Engineer: The target is a bacterial protein containing an AraC effector-binding domain, and the binder is a 65-residue minibinder.

Target sequence: MKIILIALTIESVILNMEGAHLKIEEFKDVTIAYMRRTGDYGFKNKILMENFKEHLRKENLLNSNSIILGIALDNPADTDRDKLRYDVGLIVSGEPNTALDIRKIPDGMYAVFELPHTEQDVAAFWSNIEQLVGDLTVDKAKPMIERYSADKVAKHLCEFCIPLKTD

Starting binder: SEEMKMLILLGAPYLRMVLLEERGDEFDEERFHREFDKLAKEVDGEEDDEKFAEAFRRFAAKFLQ

Folding the sequences together gives this model.
Amino acid sequence: MKIILIALTIESVILNMEGAHLKIEEFKDVTIAYMRRTGDYGFKNKILMENFKEHLRKENLLNSNSIILGIALDNPADTDRDKLRYDVGLIVSGEPNTALDIRKIPDGMYAVFELPHTEQDVAAFWSNIEQLVGDLTVDKAKPMIERYSADKVAKHLCEFCIPLKTD
Amino acid sequence: SEEMKMLILLGAPYLRMVLLEERGDEFDEERFHREFDKLAKEVDGEEDDEKFAEAFRRFAAKFLQ
Repeated sequence: MKIILIALTIESVILNMEGAHLKIEEFKDVTIAYMRRTGDYGFKNKILMENFKEHLRKENLLNSNSIILGIALDNPADTDRDKLRYDVGLIVSGEPNTALDIRKIPDGMYAVFELPHTEQDVAAFWSNIEQLVGDLTVDKAKPMIERYSADKVAKHLCEFCIPLKTD
Repeated sequence: SEEMKMLILLGAPYLRMVLLEERGDEFDEERFHREFDKLAKEVDGEEDDEKFAEAFRRFAAKFLQ
């Protein structure tokens, strides 16, 4: 699979990698209302997300413009499994009517990859991540973010947001 | 690179979650943990980003079809 990044301009770059599409996006002043768990990444992160969404539904915080984030705060390569932190968050503005904790997402540039949320496409994405990132420089000081919007979830799509160094 | 090692090892939990969603009770989580441990050990002494990707591809192939 060939990756066409910078040659298509900065406005929008489409990766023809069996459904993966890349955009370079600036995150600025993004605030979330969130829940956190600590422990090995995997099934319990899914449970946290399901419980979080249920909480949001009961509090009437979800609508068709809602954006939900999954955030891996720690690296399995250098953090014990029982100490890995994972956040699930709803992007909010103003003074949201919630008792949830509030925090900001690190500002900066992100490589945003859109792909079908299937075994095959997720495996292909991660199997080819070196080629997909190409010459872009990943900022290991910032977390990788999984992003879900209602319209993309309805199409069975997900987004992986990889933080980039700005020099 | 450390950045690529980070991404490769973070990729496994995301694959685990989609496997769980599509397979439910048929997903062998214990086997996944054992194979992830092998992946982490394989990449620990490695610095070549292409070899990280190859290691992940071999790991993922054990759970696809």

What is the site like?

Analyst: The binder's first helix lies across a largely hydrophobic patch that includes the target's Y41, P76, W126, I129 and I162, with charged residues such as R81 and E119 around it. All structures here are computed, so every binding effect is a prediction, not a measurement.

Engineer: The first step is F to Y at position 36, in binder helix 2, where F36 grazes the target's P76 and R81. How would that fare against the start?

Analyst: It is predicted to do better, so it carries forward. Y36 rests against R81, whose polar surroundings may suit a ring bearing a hydroxyl.

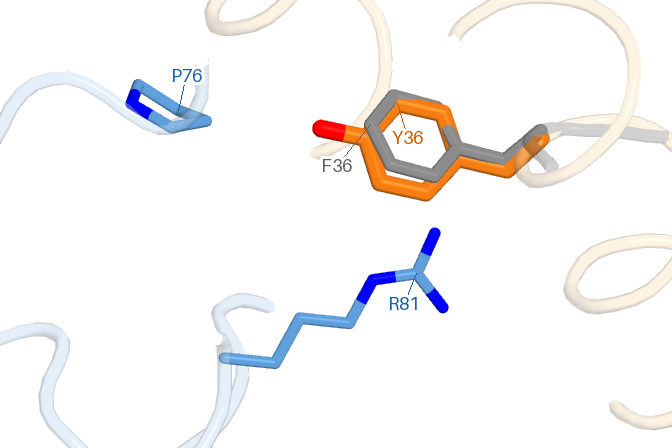
F to Y at position 36 near the target's P76 and R81, with the old side chain gray, the new one orange and target residues blue. Dashes in these pictures mark polar contacts in a single prediction; the description keeps to bonds found in a majority of the models.

Engineer: P13, in helix 1, touches the target's Y41. Is P to I at position 13 a good or bad idea?

Analyst: Good: predicted affinity rises, and I13 stays. It reaches both Y41 and P76 on the target. The added hydrophobic surface probably helps, and removing proline may steady the helix.

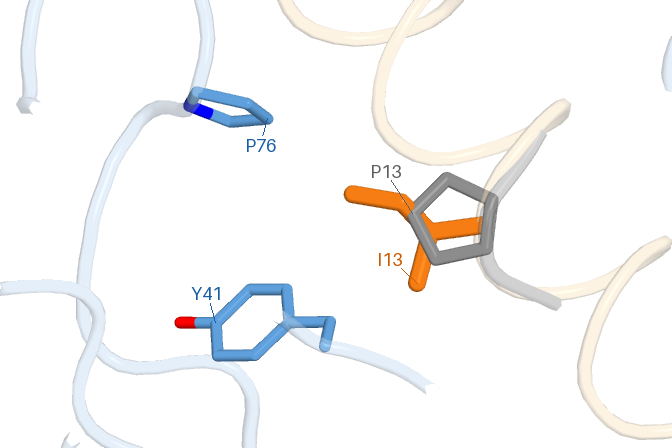
P to I at position 13, with the target's Y41 and P76.

Engineer: What would you expect from E to Q at position 2, M to N at 6 and V to D at 18 together? On the target, E2 touches K140, M6 touches N75 and K140, and V18 nestles among H117, T118, E119 and V122.

Analyst: Predicted binding is much weaker than for the best design so far. No reliable bound arrangement emerges. Burying an aspartate near the target's E119 could be costly, but the three substitutions can't be separated.

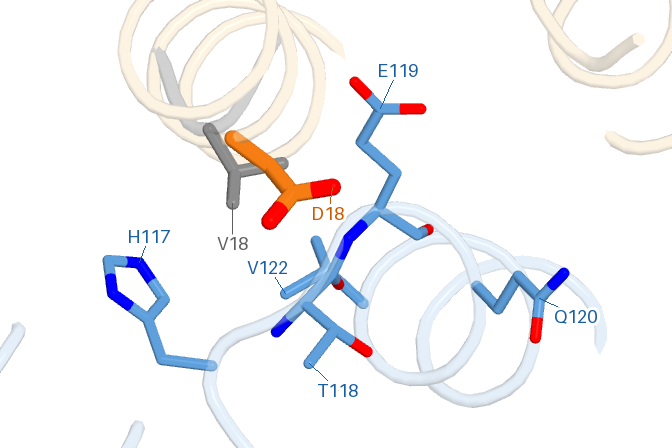
V to D at position 18, overlaid on the earlier pose, with the target's H117, T118, E119, Q120 and V122.

Engineer: L7 contacts the target's W126, I129, V138 and I162. True or false: L to I at position 7 weakens predicted binding.

Analyst: True, it is expected to bind less well. I7 keeps the other contacts but loses I162. Isoleucine branches closer to the backbone, so it may not fill this pocket as leucine does.

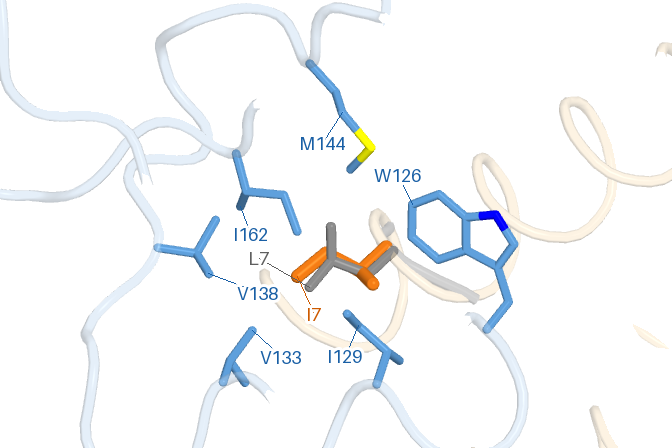
L to I at position 7, with the target's W126, I129, V138 and I162.

Engineer: L15 lies against the target's A123. How would L to R at position 15 compare with the best design so far?

Analyst: Far worse in the prediction, with no dependable placement on the target. A long, charged side chain probably fits poorly in this close nonpolar contact.

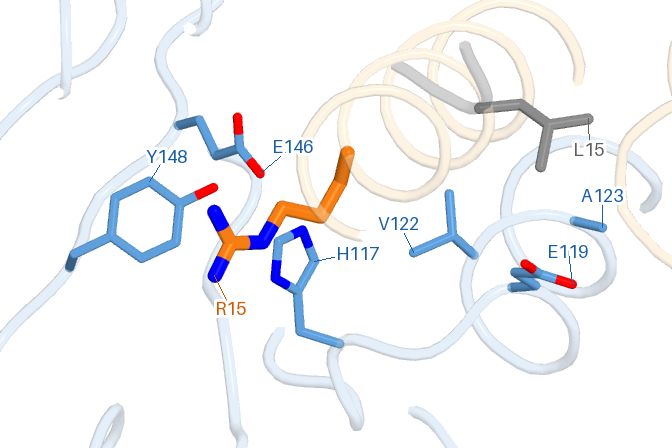
L to R at position 15, overlaid on the earlier pose, with the target's E119, V122 and A123.

Engineer: Next come Y to Q at position 14, G to E at 45 and A to S at 53. Y14 contacts the target's W126, M144, E146 and F160; G45, in helix 2, has no lasting contact; A53, in helix 3, brushes the target's S127. Good or bad idea?

Analyst: Good: modelled affinity rises, and all three carry forward. Q14 keeps the tyrosine's neighbors and hydrogen-bonds to E146. E45 stays clear of the target, while S53 skims S127 and E130. Binder E21 also gains a salt bridge to the target's K46. The hydrogen bond is a plausible contributor, but no substitution can take sole credit.

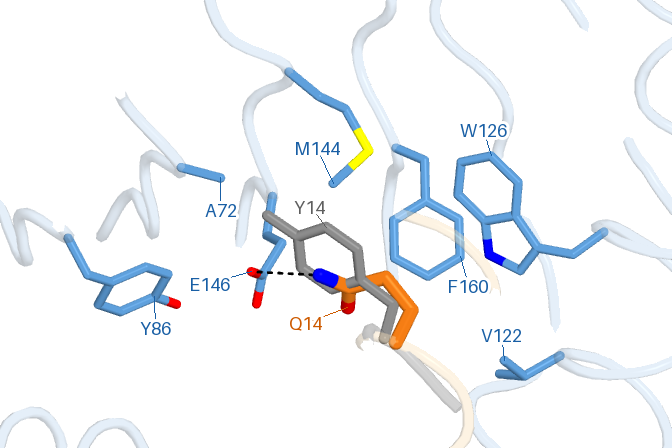
Y to Q at position 14, with the target's W126, M144, E146 and F160.

Engineer: E3 rests on the target's V138 and K140. What should E to V at position 3 do to binding?

Analyst: It is expected to do next to nothing, so the best design so far stands. V3 touches the same residues, suggesting the negative charge is dispensable.

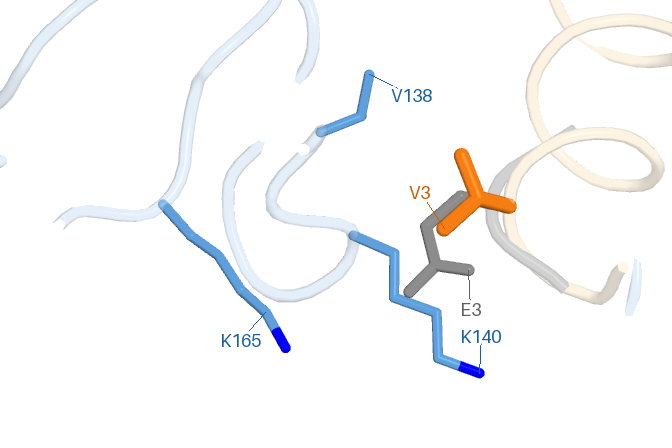
E to V at position 3, with the target's V138, K140 and K165.

Engineer: H33, in helix 2, only just reaches the target's D40 and R81. True or false: H to R at position 33 lowers predicted affinity.

Analyst: False; it is predicted to bind about as well, and H33 remains. R33 forms a salt bridge with D40 but sits near the positive R81, so attraction and repulsion may cancel.

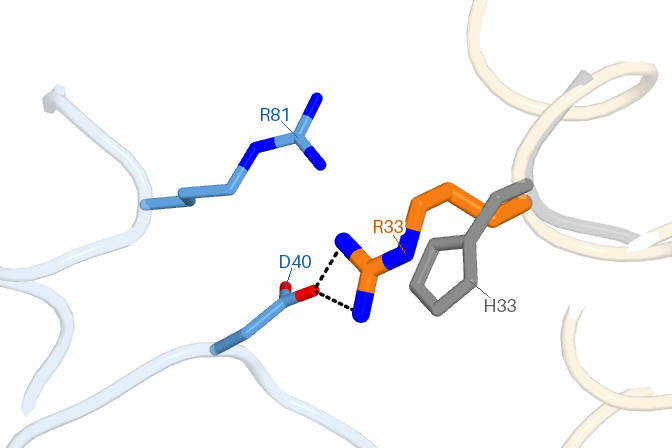
H to R at position 33, with the target's D40 and R81.

Engineer: M17 contacts the target's G42, N45 and K46. Were the binder to carry M to Y at position 17, how would it fare?

Analyst: It is predicted to be on par, so M17 stays. The ring keeps K46 and trades G42 and N45 for the target's H117, apparently an even exchange.

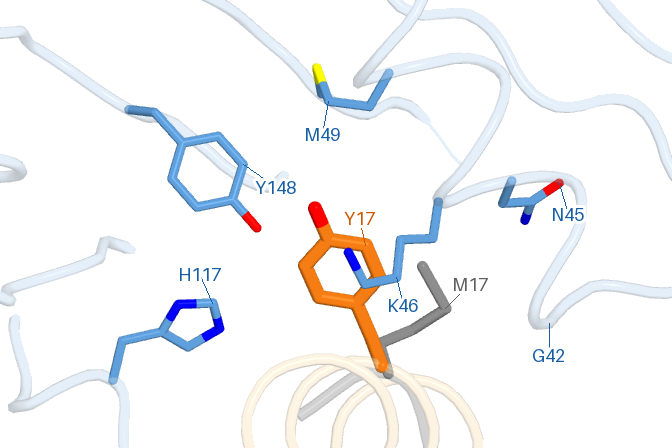
M to Y at position 17, with the target's G42, N45, K46 and H117.

Engineer: Back to E3, against the target's V138 and K140. Is E to T at position 3 a good or bad idea?

Analyst: Neither, really. Predicted binding holds steady, and E3 stays. T3 touches only V138, so, as with valine, this position seems undemanding.

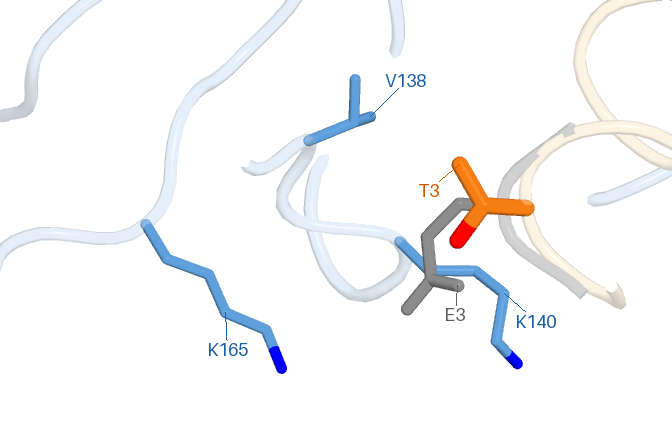
E to T at position 3, with the target's V138, K140 and K165.

Engineer: L9 leans on the target's P76 and A77. What do you expect from L to F at position 9?

Analyst: No real change in modelled binding, so L9 remains. The ring meets the same loop residues, and its extra bulk finds no new partner.

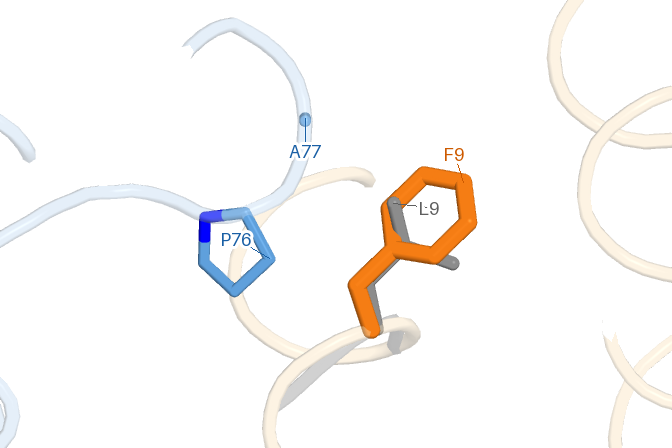
L to F at position 9, with the target's P76 and A77.

Engineer: F56, in helix 3, covers the target's W126 and S127. True or false: with F to N at position 56, the binder is expected to bind less well.

Analyst: True, in the model. N56 hydrogen-bonds to the backbone of W126, but the aromatic packing goes, as does binder R57's hydrogen bond to the S127 backbone. The new bond apparently can't repay those losses.

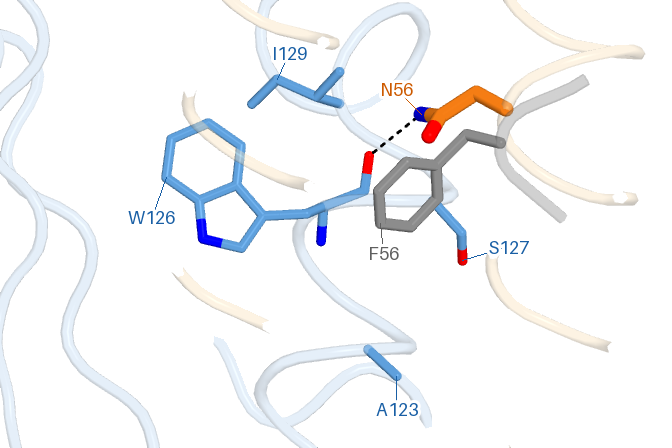
F to N at position 56, with the target's W126 and S127.

Engineer: How would L to A at position 10, R to F at 16 and L to M at 19 fare together? On the target, L10 touches P76 and L19 touches E119. R16 makes a salt bridge with D40, hydrogen-bonds to the Y41 backbone and contacts G42.

Analyst: The prediction puts them level with the best design so far, which stands. A10 hardly reaches P76, F16 lies against Y41 and G42, and M19 keeps E119. The salt bridges from binder R16 and E21 disappear. New packing may compensate, though individual effects are unresolved.

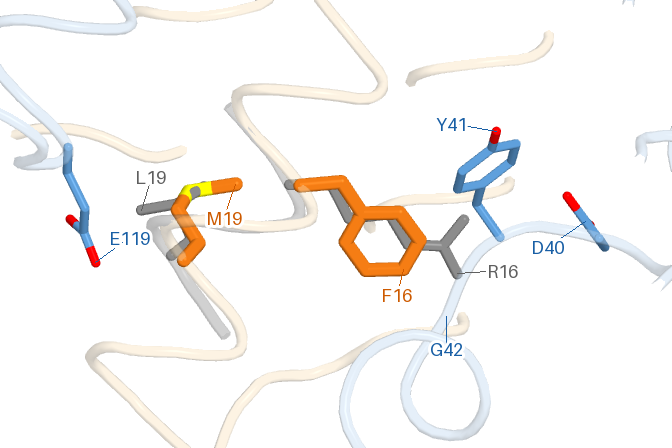
R to F at position 16 and L to M at 19, with the target's D40, Y41, G42 and E119.

Engineer: What about L to V at position 10 alone, where L10 meets the target's P76? Good or bad idea?

Analyst: Neither; computed binding is about the same, and L10 stays. V10 touches the target's P76, W126 and M144, while binder E21 loses its salt bridge to K46. Extra contacts need not bring a net gain.

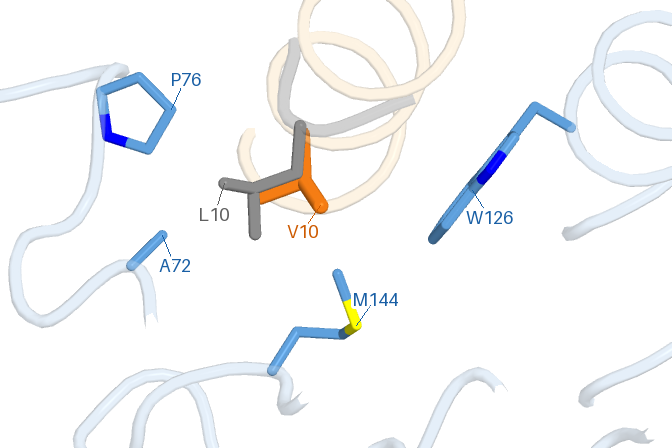
L to V at position 10, with the target's P76, W126 and M144.

Engineer: What would G to L at position 11, Q to Y at 14 and V to Y at 18 do? On the target, G11 grazes W126, Q14 hydrogen-bonds to E146 amid W126, M144 and F160, and V18 sits against H117, T118, E119 and V122.

Analyst: They are expected to weaken binding greatly; the prediction settles on no convincing complex. Earlier designs accommodated Y14, so crowding at 11 or 18 is the likelier cause, though neither is isolated.

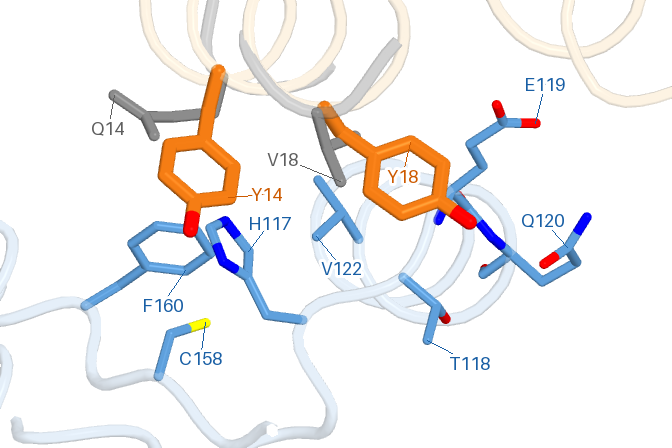
Q to Y at position 14 and V to Y at 18, overlaid on the earlier pose, with the target's H117, E119, V122 and F160.

Engineer: R23 forms a salt bridge with the target's E119. True or false: R to V at position 23 reduces computed affinity.

Analyst: True, and the predicted drop is large. The binder shifts to a different pose, with V23 just brushing the target's K2. The salt bridge may anchor this end of helix 1 and offset binder E22, which also lies near E119.

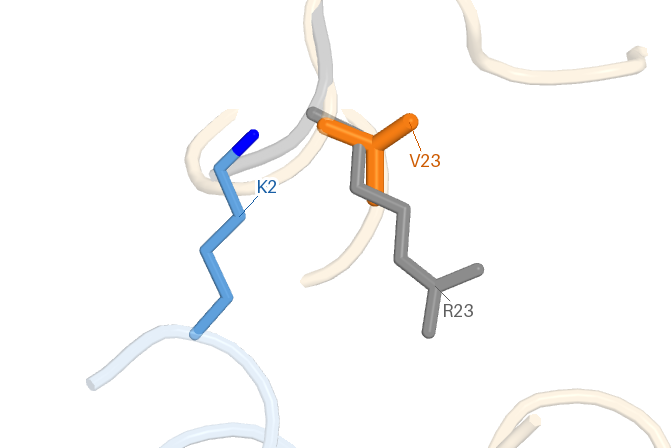
R to V at position 23, with the old binder overlaid on the new pose and the target's K2 shown.

Engineer: Which design is best overall?

Analyst: The one from the sixth step, carrying I13, Q14, Y36, E45 and S53. It has a confidently modelled interface and is predicted to bind far better than the start.

Final binder: SEEMKMLILLGAIQLRMVLLEERGDEFDEERFHREYDKLAKEVDEEEDDEKFSEAFRRFAAKFLQ

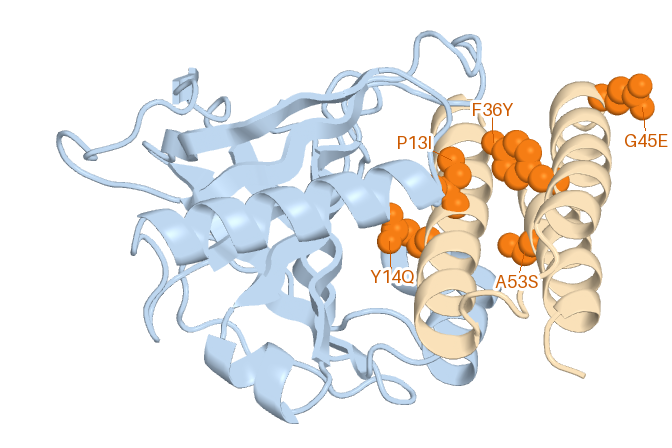
The final complex, with the target pale blue, the binder pale orange and side chains that differ from the start as orange spheres.

Engineer: So what does this target want from a binder?

Analyst: The predictions favor a closely fitted first helix: leucine at 7 reaching the target's I162, isoleucine at 13 against Y41 and P76, leucine at 15 against A123, and arginine at 23 paired with E119. From the other helices, they favor tyrosine at 36 and phenylalanine at 56, the latter covering the target's W126. Glutamine at 14 beside the target's E146, glycine at 11 and valine at 18 also look worth keeping, though that evidence comes from combined substitutions.

Binder positions 3, 9, 10, 17 and 33 tolerate the alternatives tried. The predictions argue against isoleucine at 7, arginine at 15, losing the charge at 23 or the ring at 56, and, less certainly, bulk at 11 or 18 and an acid at 18.